Biochemist: The target is a DUF1758 domain-containing protein from Trichonephila clavata.

Target sequence: MAIKLNYKKTELIRLAEEMGLEIPAEAKVIQLKNLIESSNLHRDDIDFVRELMSNIQEEKRDEIELQKLKLSQFEKELELINAKKGLADISQVFETKESSSLTNNLECLI

Starting minibinder: SERLEILAQARIYLRELFRRYGANGSPEARQSIIRLMHAARTAQTPDEVRAALRFAREVLRTLQQ

This is the structural model for those sequences.
């Protein structure tokens, strides 16, 4: 039973490792597919091999989602820092009483 | 989120189970691993993922004997 054509090299390497196969140095995608398809586990329990690949792909998807959430949190922290810096600048201007008016600053923001 | 962080812990146990008992384990061991993977896949809440994590620990403990 053939392995799908759209699997990435890194996924095939990971699958071969989890199947306990010895991977040749600098193996290409076709060599990895042949190695997996010729294995005893692929012959004797193909459904388990499919479940291993499904798990590898799901783990990658979950990691990408977690990274996206962490990036979103980081972006919100930067917005808060910038907002606090803006408030500090406005407060300092107000205390000095010689700088440009607050009205001009608000018009720039709008 | 809490769900994804707990799920990452369960997947560490899954990887260890695959490594130790996948290719060299019994068909029954492989079925236990598949059931755990399905539990982790379908968990929607942090509590469901924590249940999958407890199951992963129990499967590992059972198979080490």
């Amino acid at each position: 039973m053939a392995i799908k054509l759209n699997y990435k090299k890194t996924e095939l390497i990971r699958l071969a490792e989890e199947m306990g196969l010895e991977i040749p140095a600098e193996a290409k995608v076709i060599q990895l597919k042949n190695l997996i398809e010729s294995s005893n586990l692929h012959r004797d329990d193909i459904d388990f091999v499919r479940e291993l690949m499904s798990n590898i792909q799901e783990e990658k998807r979950d990691e990408i989602e977690l990274q996206k959430l962490k990036l979103s949190q980081f972006e919100k922290e930067l917005e808060l820092i910038n907002a606090k810096k803006g408030l500090a600048d406005i407060s300092q201007v107000f205390e000095t009483k010689e700088s440009s008016s607050l009205t001009n600053n608000l018009e720039c923001l709008i | 989120s809490e769900r994804l962080e707990i799920l990452a812990q369960a997947r560490i146990y899954l990887r260890e189970l695959f490594r130790r008992y996948g290719a060299n384990g019994s068909p029954e061991a492989r079925q236990s691993i598949i059931r755990l993977m399905h539990a982790a896949r379908t968990a929607q809440t942090p509590d469901e993922v924590r249940a999958a994590l407890r199951f992963a620990r129990e499967v590992l403990r059972t198979l080490q004997q």

Structural biologist: All the structures and outcomes here are predictions from a model, with no experimental test behind them.

Biochemist: What happens with R30K and I34L, in the binder's second helix?

Structural biologist: A large predicted loss. R30 lies against the target's L41 and F48 and forms a salt bridge with its D45, while I34 meets its F48 and E51. The candidate has no reliable placement, so although both mutations are conservative, side-chain shape may matter at one or both sites.

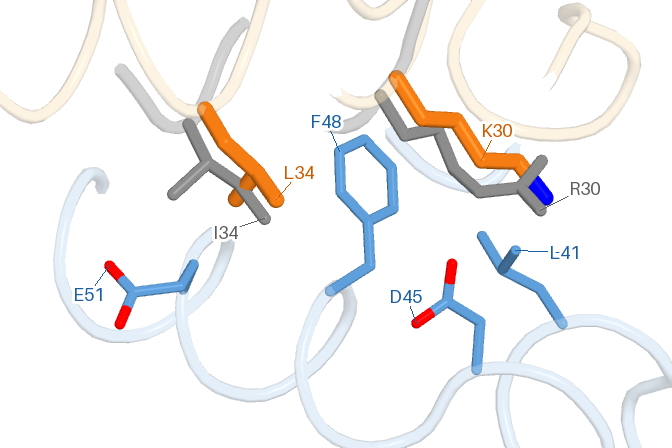
R30K and I34L near target L41, D45, F48 and E51, with old side chains gray, new ones orange and target residues blue. These views use one predicted model apiece and draw its polar contacts as dashes; a bond that most other predictions lack is treated as absent in the text.

Biochemist: And R11H, in the first helix?

Structural biologist: It comes out level in the prediction, so the start remains the working design. Arginine hydrogen-bonds to target N55, touches E59 and pairs with E58 and D62. Histidine still touches E59 and hydrogen-bonds to D62, and binder H38 gains a hydrogen bond to target E51, which may compensate.

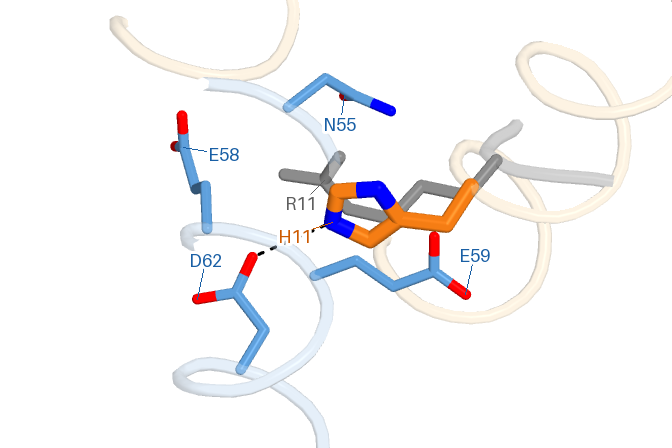
R11H beside target N55, E58, E59 and D62.

Biochemist: What about F18Y together with R30K?

Structural biologist: Predicted binding is much weaker. Binder F18 rests against target F48, L52 and N55, where an added hydroxyl might fit poorly, but this candidate gives no trustworthy complex to inspect. R30K appears in both losing pairs, though neither isolates it.

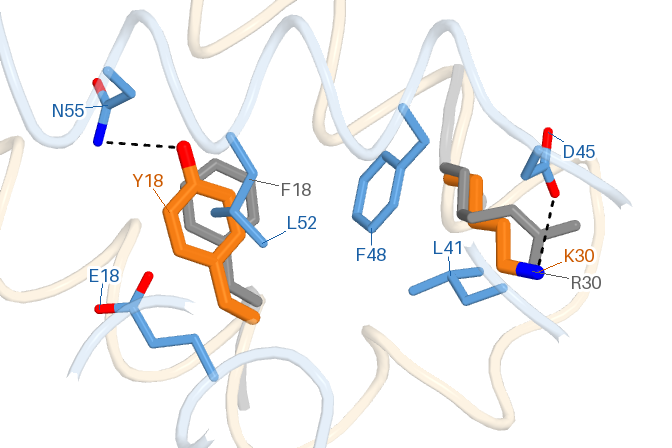
F18Y and R30K with target E18, L41, D45, F48, L52 and N55.

Biochemist: How do T42N in the second helix and V49G in the third fare?

Structural biologist: They come out ahead in the prediction, and both enter the working design. Neither position has a consistent contact with the target before or after, so the contacts don't explain the gain.

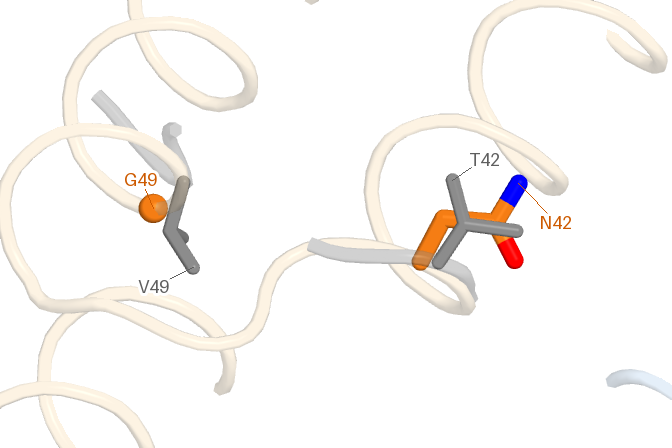
T42N and V49G, with no target residue close enough to draw.

Biochemist: What does L4D do, early in the first helix?

Structural biologist: It falls far behind in the prediction. Leucine lies against target D62, E65 and L66, and with aspartate the binder finds no convincing position. A negative charge placed beside two acidic residues is probably repelled.

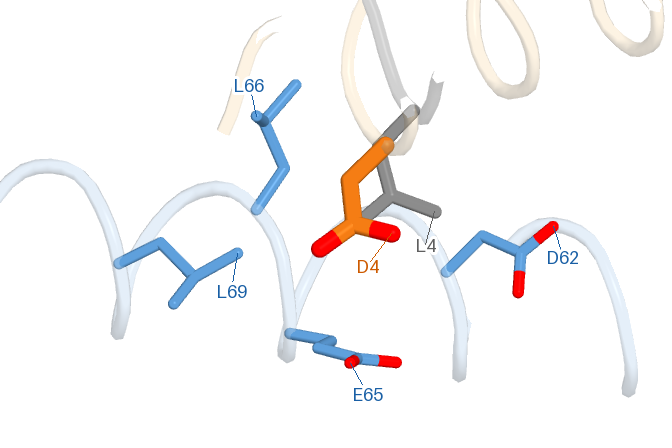
L4D laid onto the earlier design's pose, near target D62, E65, L66 and L69.

Biochemist: Suppose it is L4F instead, combined with R11K?

Structural biologist: That brings a large predicted loss. Phenylalanine only grazes target L66. Lysine keeps the salt bridge to target D62 but gives up N55, E58 and E59, and binder R41 loses its bridges to target E51 and E58. Keeping one site hydrophobic and the other positive is not enough, though I can't apportion the loss between them.

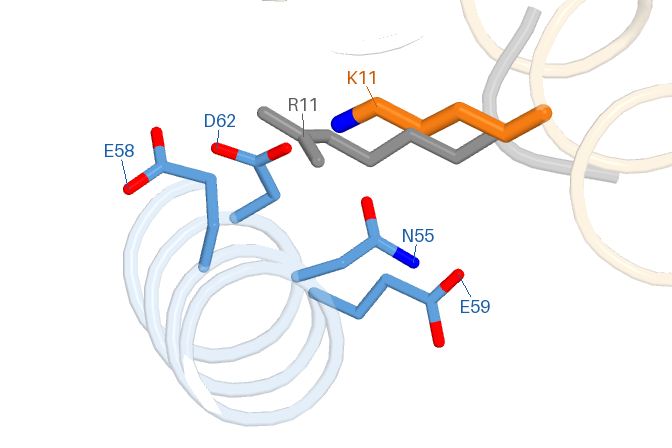
R11K beside target N55, E58, E59 and D62.

Biochemist: And M37I, in the second helix?

Structural biologist: Predicted binding is stronger, and the working design takes it on. Isoleucine meets target E51 and N55 just as methionine does, while binder R11 no longer rests against target E58, nor binder F18 against target F48. The contacts offer no clear reason; perhaps the less flexible side chain costs less to hold in place.

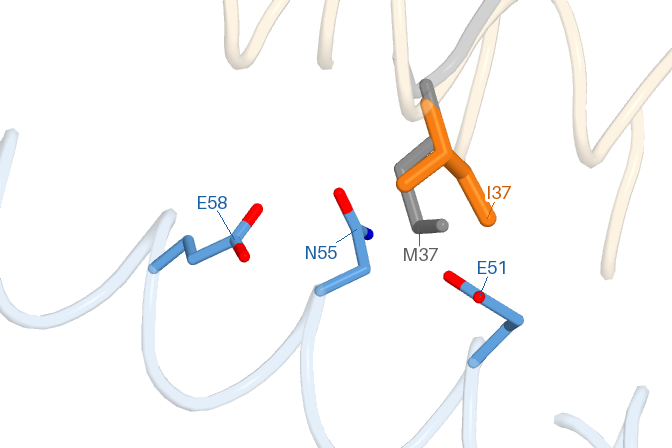
M37I near target E51, N55 and E58.

Biochemist: What comes of R11N with R15Y, both in the first helix?

Structural biologist: The candidate ends up far behind in the prediction, without a dependable binding arrangement. In the working design, R11 pairs with target D62 and R15 with target E59. Removing both positive charges plausibly weakens attraction to this acidic stretch.

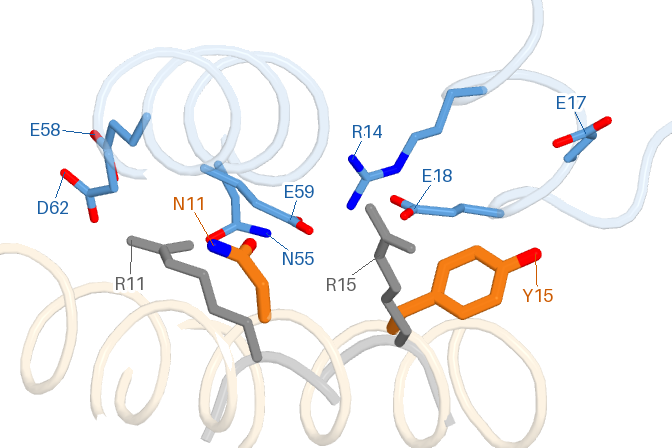
R11N and R15Y laid onto the earlier design's pose, near target R14, E17, E18, N55, E58, E59 and D62.

Biochemist: And R15I by itself?

Structural biologist: Much weaker predicted binding, with no reliable placement. The binder's arginine sits near the like charge of target R14, but also bridges to target E59. Isoleucine can't form that bridge, and it may be a poor match for such charged surroundings.

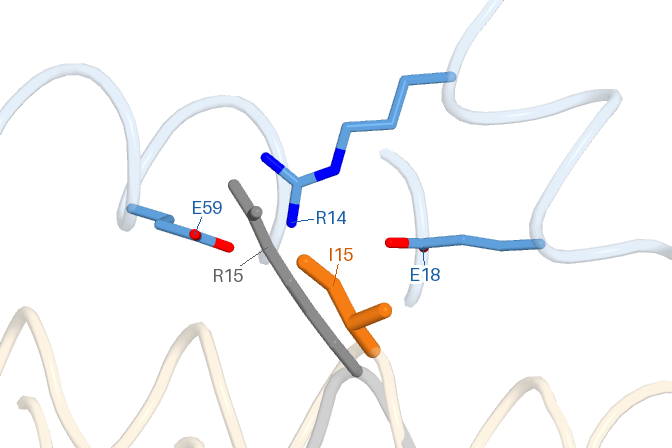
R15I laid onto the earlier design's pose, near target R14, E18 and E59.

Biochemist: How about F18I, further along that helix?

Structural biologist: A large predicted gain, and it joins the working design. By this point phenylalanine touches target E18, L52 and N55. Isoleucine keeps E18 and L52, and A23 in the binder's loop now reaches target M19. The smaller hydrophobic side chain may let this end of the binder settle closer.

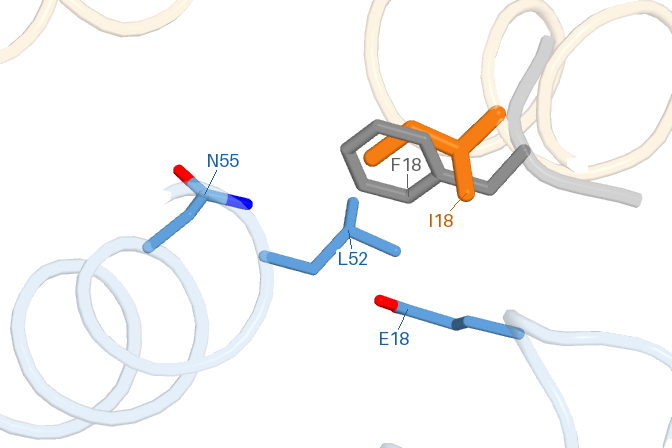
F18I beside target E18, L52 and N55.

Biochemist: What if the binder then takes L14R and I18M?

Structural biologist: It comes out behind in the prediction. Binder L14 only brushes target N55, whereas the new arginine bridges to target E18 and E59 but approaches the target's own R14. Methionine keeps isoleucine's partners and adds target F48. Meanwhile binder R11 loses its hydrogen bond to target N55, and binder H38 its packing against target E51, so the new contacts may not repay what they disturb.

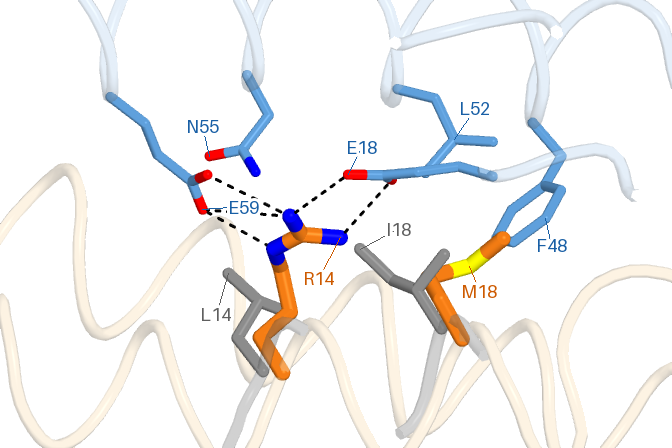
I18M and L14R with target E18, F48, L52, N55 and E59.

Biochemist: Where does R11T land?

Structural biologist: Predicted binding is weaker. Threonine still touches target E59 but seems too short to reach N55 and D62 as arginine does. Binder R41 also lets go of target E58 and hydrogen-bonds to S54 instead.

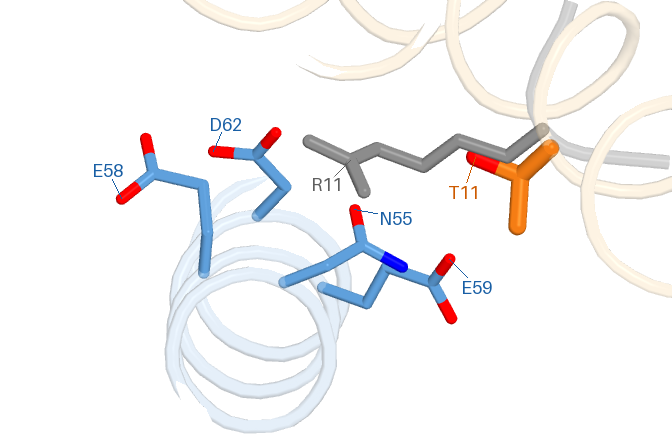
R11T beside target N55, E58, E59 and D62.

Biochemist: And R11E?

Structural biologist: Here the predicted loss is large. The same links to target N55 and D62 disappear, binder R41 shifts in the same way, and binder E5 loses contact with target L66. Glutamate also puts a negative charge against target E59, which probably explains why it costs more than threonine.

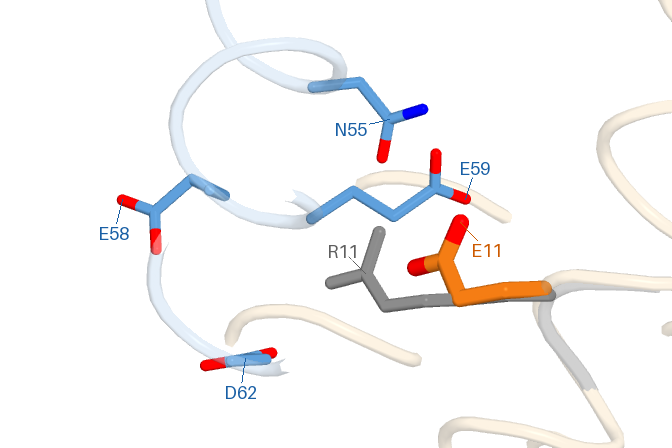
R11E beside target N55, E58, E59 and D62.

Biochemist: What is the effect of L4N?

Structural biologist: Predicted binding is essentially unchanged, and the working design keeps leucine. Asparagine trades target D62, E65 and L66 for L69. Binder E5 loses target L66, but binder R3 gains a salt bridge to target E65. Since asparagine resembles aspartate in size, this points to charge as the trouble with L4D.

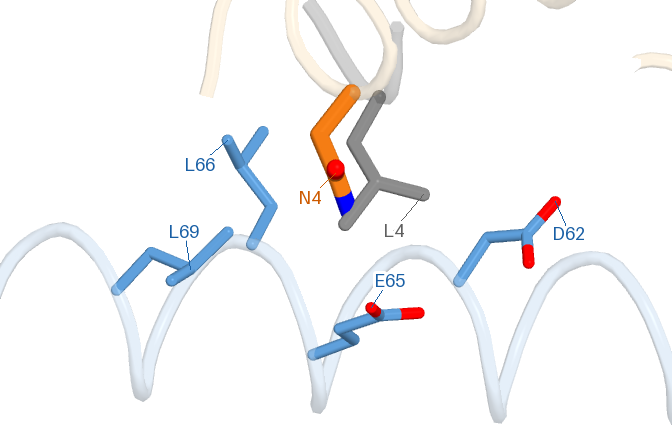
L4N near target D62, E65, L66 and L69.

Biochemist: And L7D, one helical turn along?

Structural biologist: That is a predicted loss. Leucine only skims target D62, and aspartate sets a like charge beside it. Binder L4 loses its contact with D62, and binder E5 with target L66, consistent with repulsion loosening this end of the helix.

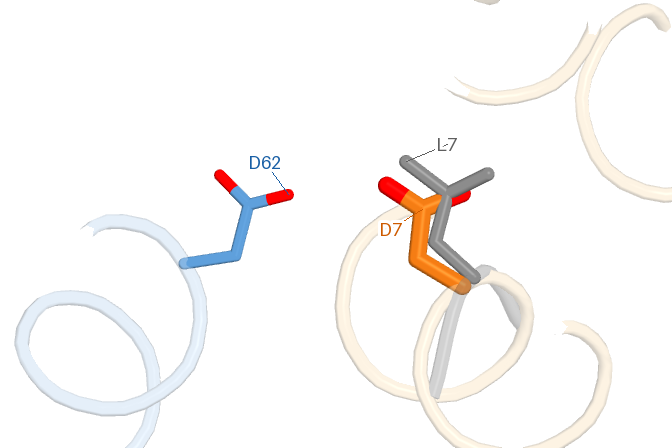
L7D beside target D62.

Biochemist: What about R15T?

Structural biologist: It roughly ties in the prediction, so arginine stays. Threonine makes only faint contact with target R14 and E59, giving up both the salt bridge and the nearby like-charge pairing, which may offset each other. The lost bridge alone therefore can't explain R15I; threonine's smaller size or its polarity may be the difference.

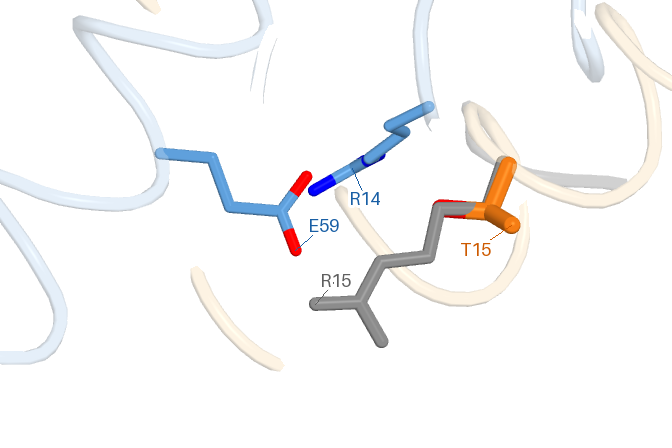
R15T near target R14 and E59.

Biochemist: Which candidate is best overall?

Structural biologist: The one carrying F18I, M37I, T42N and V49G, which comes out far ahead of the start in the prediction and has a confidently modelled interface.

Its sequence: SERLEILAQARIYLRELIRRYGANGSPEARQSIIRLIHAARNAQTPDEGRAALRFAREVLRTLQQ

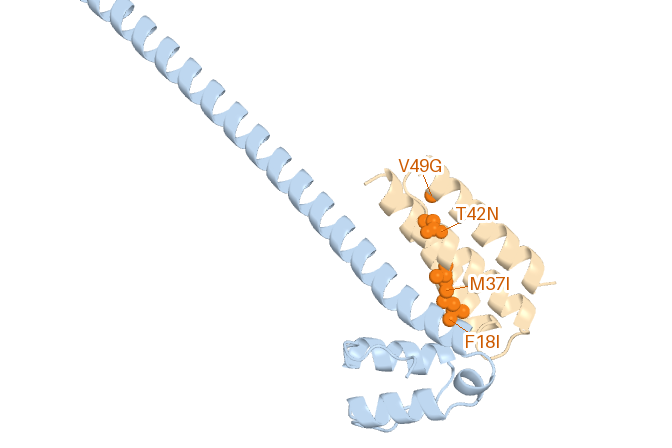
The whole final complex, with the target pale blue, the binder pale orange and side chains that differ from the start as orange spheres.

Biochemist: So what does this target want from a binder?

Structural biologist: The predictions favor positive or hydrogen-bonding side chains facing its acidic helix. Binder R11 engages target N55, E59 and D62, with histidine a workable substitute, while binder H38 and R41 meet target E51, and R41 also pairs with E58.

They also favor compact hydrophobic side chains: isoleucine at binder position 18, against target E18 and L52, and at 37, against target E51 and N55. Binder R30, I33 and I34 gather around target F48, with R30 bridging to target D45. That cluster looks worth preserving, though the evidence comes only from paired mutations.

Binder position 4 accepts leucine or asparagine, and position 15 arginine or threonine, but not isoleucine. Above all, the predictions favor keeping negative charge away from binder positions 4, 7 and 11, which face the target's E59, D62 and E65.